# Design review: a nanobody against an Actinoplanes SH3b domain-containing protein

The target is an SH3b domain-containing protein from Actinoplanes.

Target sequence: MAAAVFVVPDAALAAGNNSISGTTNTNGTARQGALRHKTDTSAIKVNLQNNISDGLCLEFRNASTGATIGKEVCWYRGETGAHIIANSAGKQDFYIVFWPEDYTTGNRDRDFSGIAYY

Starting nanobody, numbered sequentially along the chain: QVQLQESGGGLVQAGGSLRLSCAASGSTFRIDNMGWYRQAPGKLRELVAAINFRGKAAYADSVKGRFTISRDNAKNTVYLQMNSLKAEDTAVYYCNAKQLRGGREYEYWGQGTQVTVSS

Predicted complex (target, then binder):
Amino acid sequence: MAAAVFVVPDAALAAGNNSISGTTNTNGTARQGALRHKTDTSAIKVNLQNNISDGLCLEFRNASTGATIGKEVCWYRGETGAHIIANSAGKQDFYIVFWPEDYTTGNRDRDFSGIAYY
Amino acid sequence: QVQLQESGGGLVQAGGSLRLSCAASGSTFRIDNMGWYRQAPGKLRELVAAINFRGKAAYADSVKGRFTISRDNAKNTVYLQMNSLKAEDTAVYYCNAKQLRGGREYEYWGQGTQVTVSS
């Protein structure tokens, strides 16, 4: 019998759904996403919902100072799922800066999507 | 404004090596991406190698295994070690830098340094 376990969302992460997406550069260089606003002191977490051929690394960067918030996290080729960026972080505006974890030249799928909790 | 200063170009015999350097100055913001492009006469400018601030590098197929890009973030300097040089590597090499700040991408170019590989 297939598992009938109903996955209940983490209650700490139910405060909002913050979709993220982007395309990594073919030459491995970093890109940044849109301006985002953190309005409380909760944790920062990213749940990557698809794998991409070159993997994905990202960091949250304070929009005013450029300082990294919490830690850089990476998913290797074939990985999905959640990584914690910070167990707590203050109210601030930020950008997500991202790049491929391991890349090759050529026409590989570099589009990622996921959910950020902040 | 970021200013880029290349050095290390010159004349070298085929099979030889050169090391290019490019120092960036004029900004307190992180330089997220640095790289080298080249342009031979009559050809389009092409990417040779790029490197992000975490040290992840990319190379054009024509230089893989022969060229190595690296950077020193404390000095805001990018290097290109060019080994096993071929006549087809003859070109003007341009340093490139990009900053990701304020929702914008700022791009800067050096003046270029000539690399000539003789037979």

All structures and effects on binding described here are computed predictions, not laboratory measurements.

## CDR3 and CDR1 along target Thr29 to Gln32

L100N, in CDR3, is predicted to weaken binding relative to the starting nanobody. Binder Leu100 rests against target Ala30, Arg31 and Gln32, and its backbone hydrogen-bonds to target Arg61. The asparagine candidate cannot be placed reliably, so a need for nonpolar packing here is only an inference.

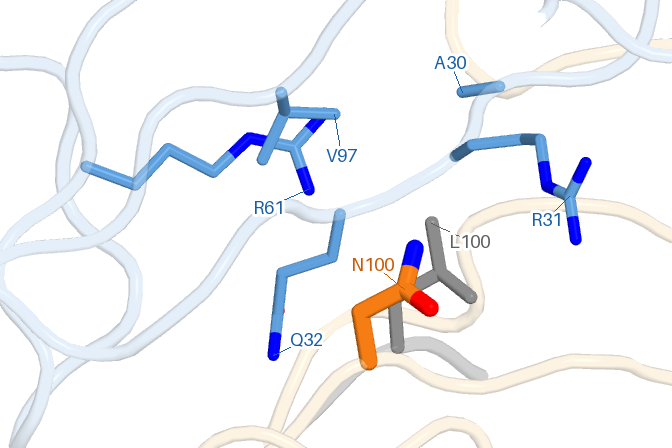
L100N beside target Ala30, Arg31, Gln32, Arg61 and Val97, with the old side chain gray, the new one orange and target residues blue. In every panel, a dashed line is a polar contact in that particular model; the discussion ignores those that don't recur across predictions.

N33P, in CDR1, also ranks worse. Binder Asn33 lies against target Thr29 and Ala30 and hydrogen-bonds to the Ala30 backbone. Proline's side chain cannot make that bond, a plausible cost, although the model finds no dependable pose for it.

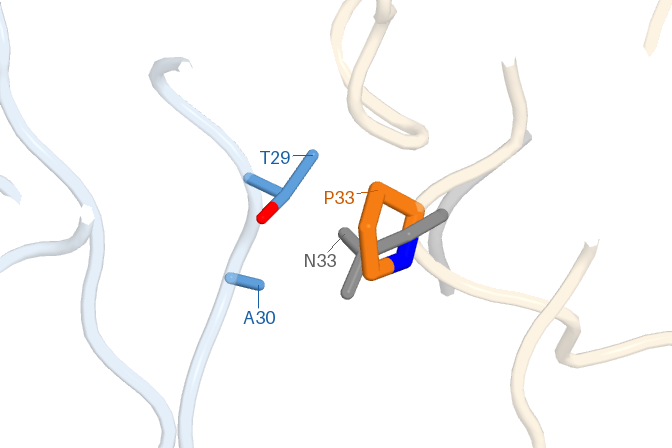
N33P, overlaid on the earlier design's pose, near target Thr29 and Ala30.

R101I+R104G, in CDR3, is predicted to strengthen binding and becomes the parent sequence, the base for further mutations. Binder Arg101 only grazes target Gln32, and isoleucine makes no lasting contact. Gly104 keeps the backbone hydrogen bond to target Gln32. Both arginine side chains appear dispensable, but the contacts do not explain the gain.

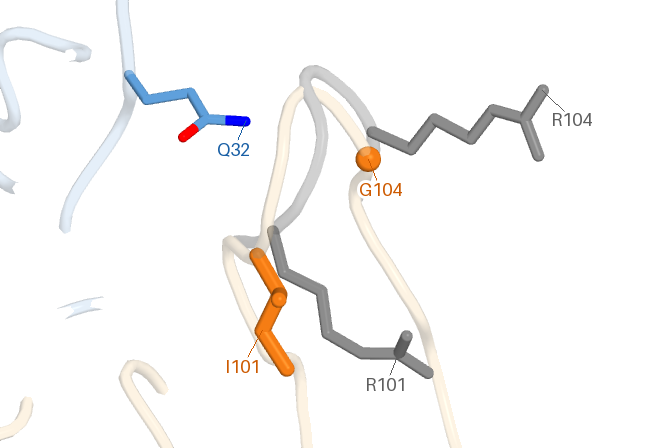
R101I+R104G beside target Gln32.

## CDR2 near target Asn27, and the CDR3 tip

With A58W, in CDR2, the nanobody ranks far better, and the mutation is carried forward. Binder Ala58 touches target Asn27 and Tyr103. Tryptophan settles against Asn27, while binder Arg30 regains a hydrogen bond to target Thr68 seen in the starting complex. The broad indole ring probably covers the Asn27 loop better than a methyl group can.

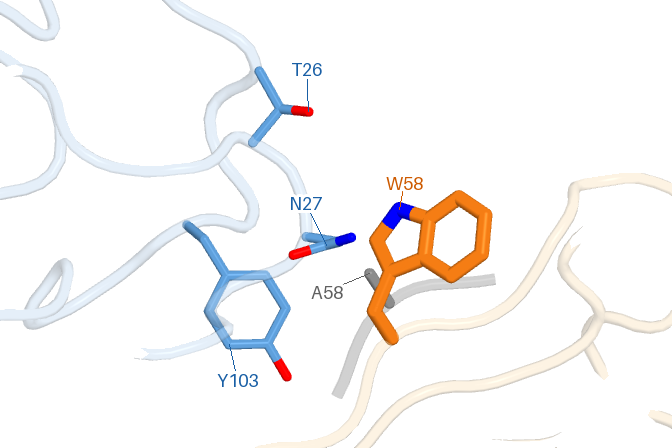
A58W with target Thr26, Asn27 and Tyr103.

G102N is predicted to destabilize the complex. Binder Gly102 skims target Gln32 and Tyr95. Asparagine adds only glancing contacts with target Leu35 and Ala63, and binder Leu100 loses its packing against target Val97. The CDR3 turn may depend on glycine's flexibility.

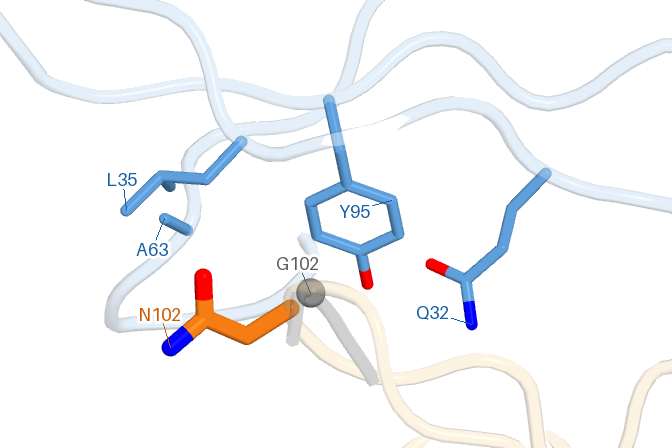
G102N among target Gln32, Leu35, Ala63 and Tyr95.

The W58A+I101Y candidate is far less likely to bind, by the model. Binder position 58 exchanges target Asn27 for Tyr103, and the new Tyr101 hardly reaches target Gln32. CDR1 loosens too: Phe29 leaves target Thr65 and Gly66, and Arg30 loses its bond to target Thr68. Removing the tryptophan is a likely contributor, given the result of A58W alone.

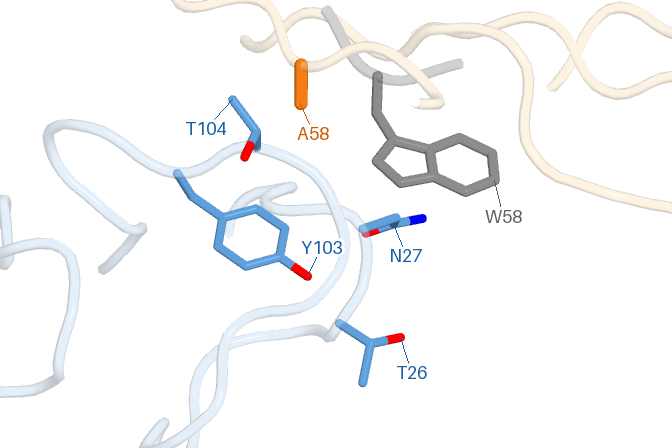
W58A near target Thr26, Asn27, Tyr103 and Thr104.

## The CDRs around target Gly28 to Ala30 and Trp99

N52I+F53H, in CDR2, ranks far worse than the parent sequence. Binder Asn52 hydrogen-bonds to the backbone of target Gly28, whereas isoleucine just leans on target Thr29 and Trp99. Binder Phe53 sits against target Trp99, but histidine finds no stable partner. CDR3 also shifts its backbone bonding to target Tyr95 from Leu100 to Gly102 and Gly103. Either mutation could be responsible.

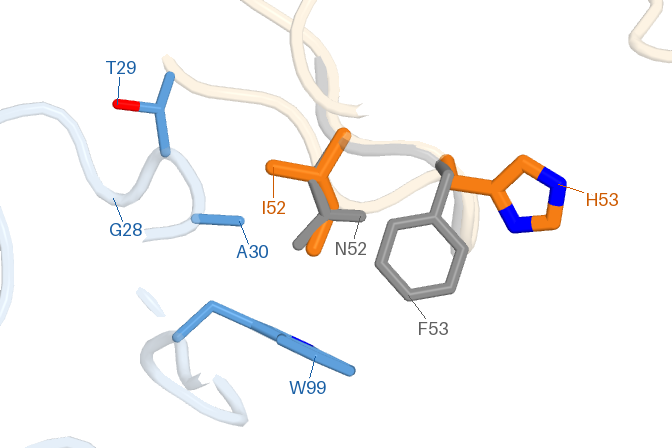
N52I+F53H, with the old binder overlaid on the new pose, by target Gly28, Thr29, Ala30 and Trp99.

N33K is predicted to weaken binding greatly. The model offers no trustworthy arrangement for this candidate. A long, charged lysine probably cannot reproduce the close fit of binder Asn33 against target Thr29 and the Ala30 backbone.

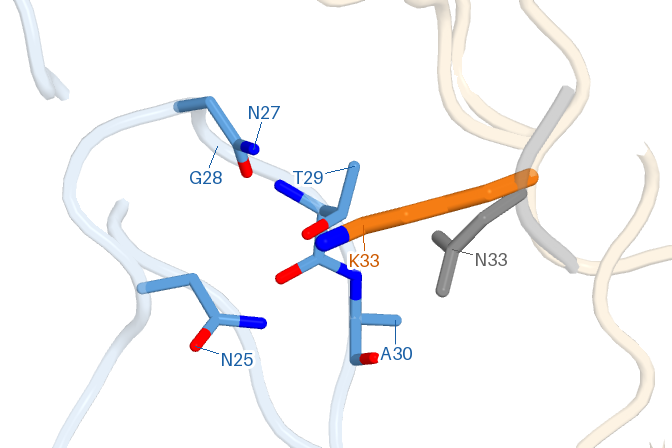
N33K, overlaid on the earlier design's pose, near target Asn27, Gly28, Thr29 and Ala30.

N52Y+L100F leaves the ranking about the same, so the parent sequence stays. Binder Tyr52 trades the bond to target Gly28 for one to Glu59 and lies against target Ala30, Val97 and Trp99. Binder Phe100 keeps leucine's contacts with target Ala30, Arg31, Gln32 and Val97, along with the backbone bond to Tyr95. Binder Asn33 no longer packs against target Ala30, and the gains and losses may cancel.

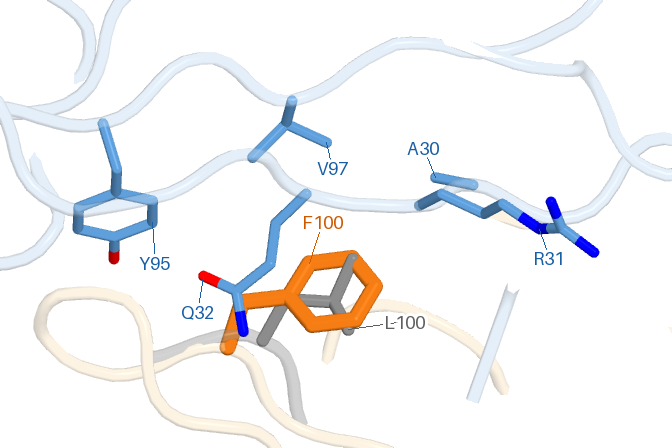
L100F against target Ala30, Arg31, Gln32, Tyr95 and Val97.

For N52K+R54F, the model predicts a strongly destabilized complex. The pair removes both the asparagine that bonds to target Gly28 and the arginine that forms a salt bridge with target Glu72 while resting on Trp99. No reliable pose emerges to show what the replacements do.

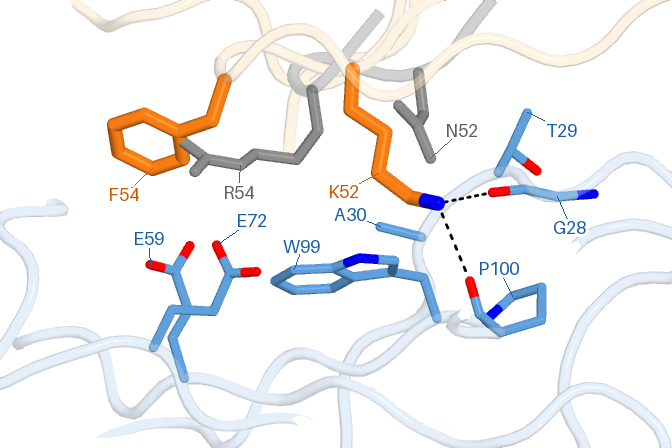
N52K+R54F near target Gly28, Glu59, Glu72 and Trp99.

R54Y on its own ranks far worse. The tyrosine contacts target Glu59, Glu72 and Trp99 and hydrogen-bonds to Glu59, but the salt bridge to Glu72 is gone. Binder Asn52 and Leu100 also lose their bonds to target Gly28 and Tyr95, though binder Lys56 gains a salt bridge with target Glu101. The acidic patch facing position 54 seems to favor positive charge over extra packing.

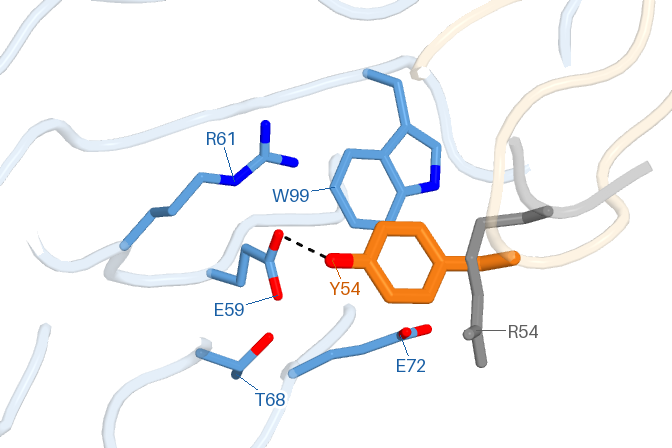
R54Y among target Glu59, Arg61, Thr68, Glu72 and Trp99.

N33W makes the nanobody much less likely to bind, by the model. Its placement is uncertain, but tryptophan is probably too bulky for the spot where binder Asn33 meets target Thr29 and bonds to the Ala30 backbone.

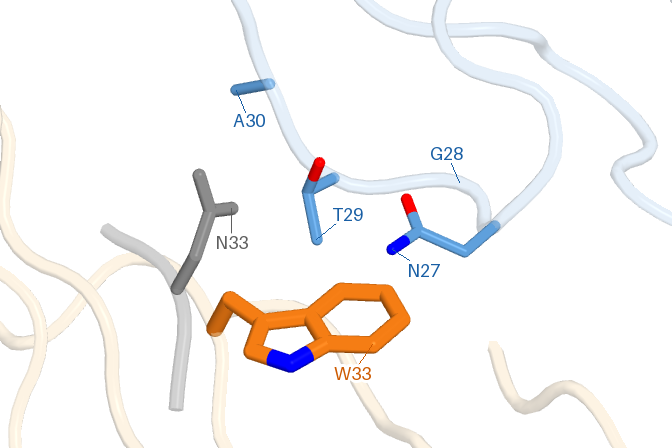
N33W beside target Asn27, Gly28, Thr29 and Ala30.

## CDR2 at target Tyr103, with CDR1 and the CDR3 tip

K56L is predicted to stabilize the complex and joins the parent sequence. Binder Lys56 hydrogen-bonds to the backbone of target Glu101 and touches target Tyr103. Leucine gives up that bond and nestles among target Gly28, Pro100 and Tyr103, whose proline and aromatic rings plausibly suit a nonpolar partner. Elsewhere, binder Arg30 gains a bond to the backbone of target Gly66, and binder Phe53 reaches target Glu59.

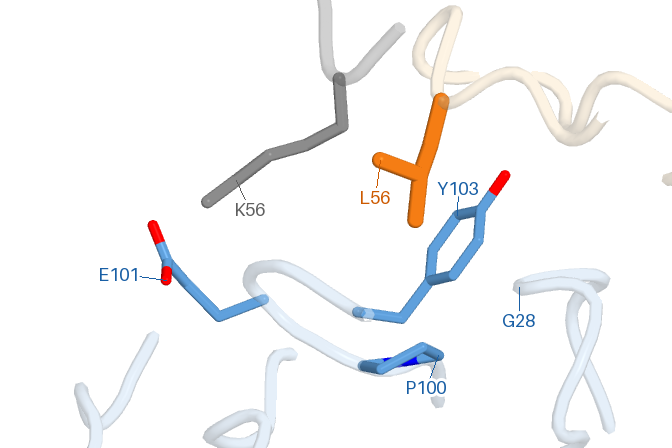
K56L with target Gly28, Pro100, Glu101 and Tyr103.

R30S+N33K ranks far worse. Binder Arg30 forms a salt bridge with target Glu59 and bonds to Gly66 and Thr68, despite lying against the like-charged target Arg61. Serine lacks that reach and charge, and the candidate's pose is unresolved. Because N33K alone already ranks far worse, the cost of R30S is unknown.

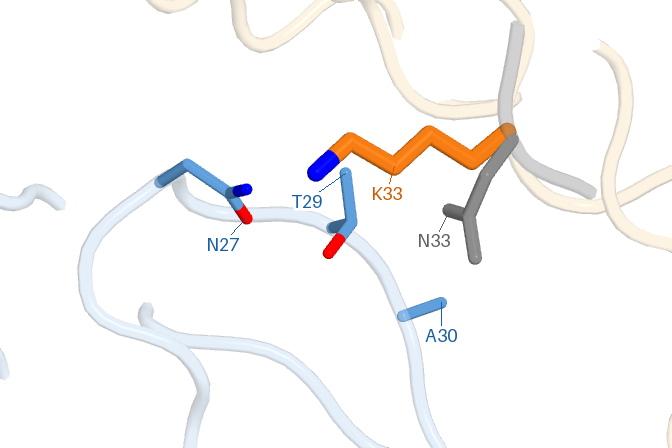
N33K, overlaid on the earlier design's pose, by target Asn27, Thr29 and Ala30.

Much weaker binding is predicted for A57L+G102V. The backbone of binder Ala57 hydrogen-bonds to target Tyr103, which leucine merely brushes. Binder Val102 sits against target Leu35, Ala63 and Tyr95, where glycine makes little contact, while binder Arg30 loses its bond to target Gly66. Lost hydrogen bonds or a stiffer CDR3 turn may outweigh the added packing.

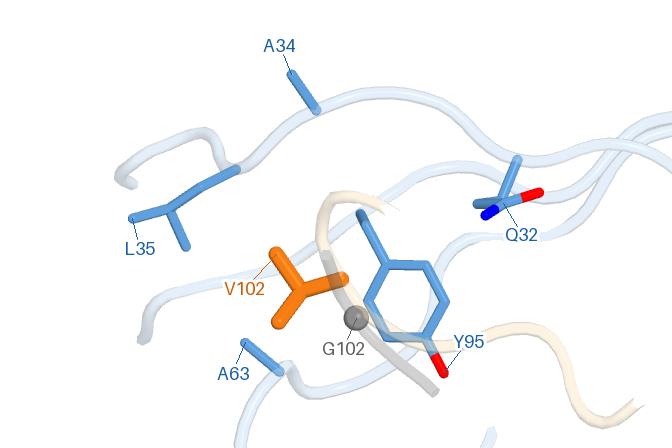
G102V near target Gln32, Leu35, Ala63 and Tyr95.

W58A alone ranks worse, so tryptophan stays. Alanine still touches target Asn27 and Tyr103, but the backbone bond that binder Trp58 now makes to that tyrosine disappears, as does the bond from binder Arg30 to target Gly66. The large ring may help seat the nanobody beyond its immediate contacts.

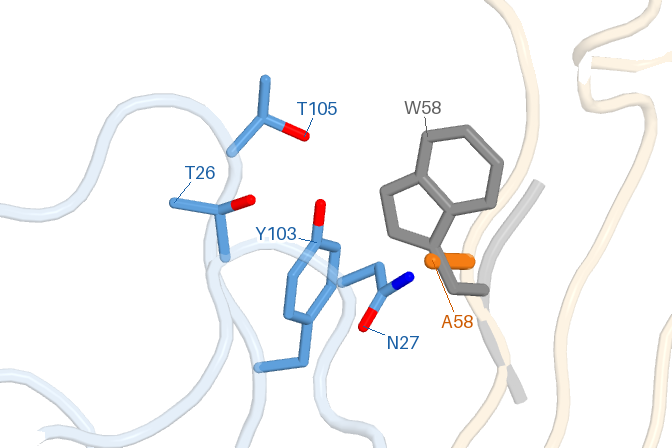
W58A beside target Thr26, Asn27, Tyr103 and Thr105.

## The whole interface

The best design carries K56L+A58W+R101I+R104G and ranks far better than the starting nanobody, with a confidently predicted interface.

Final sequence: QVQLQESGGGLVQAGGSLRLSCAASGSTFRIDNMGWYRQAPGKLRELVAAINFRGLAWYADSVKGRFTISRDNAKNTVYLQMNSLKAEDTAVYYCNAKQLIGGGEYEYWGQGTQVTVSS

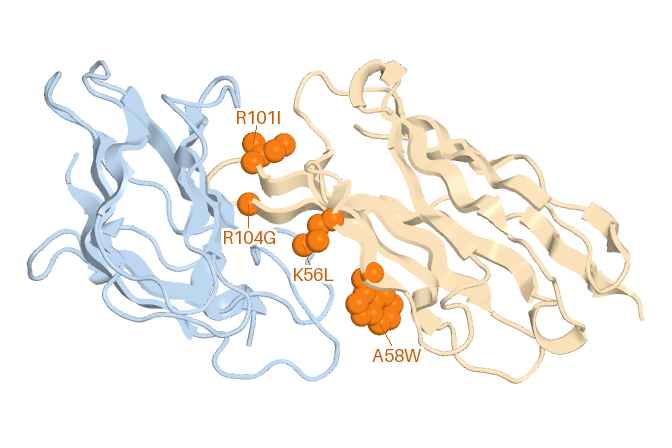
The final complex, with the target pale blue, the binder pale orange and side chains that differ from the start as orange spheres.

The predictions favor a binder that covers the target's Asn27 and Tyr103 loops with nonpolar CDR2 side chains: a large aromatic at position 58 and leucine at 56. Along target Ala30 to Gln32 and Val97, they favor a hydrophobic residue at binder position 100, with phenylalanine tolerated in place of leucine when paired with Tyr52.

The favored polar anchors are binder Asn33, against the target Ala30 backbone, and positively charged Arg54, facing target Glu72. Binder Arg30 and Asp32 form salt bridges with target Glu59 and Arg61, and binder Phe29, Asn52, Phe53 and Ala57 add packing or hydrogen bonds, although no candidate tests any of these six alone. The binder's arginines at 101 and 104 can be replaced together.

The model disfavors proline, lysine or tryptophan at binder position 33, an aromatic at 54, alanine at 58, asparagine at 100 and replacement of Gly102. Added contacts alone are a poor guide, especially when they cost a salt bridge or a backbone hydrogen bond.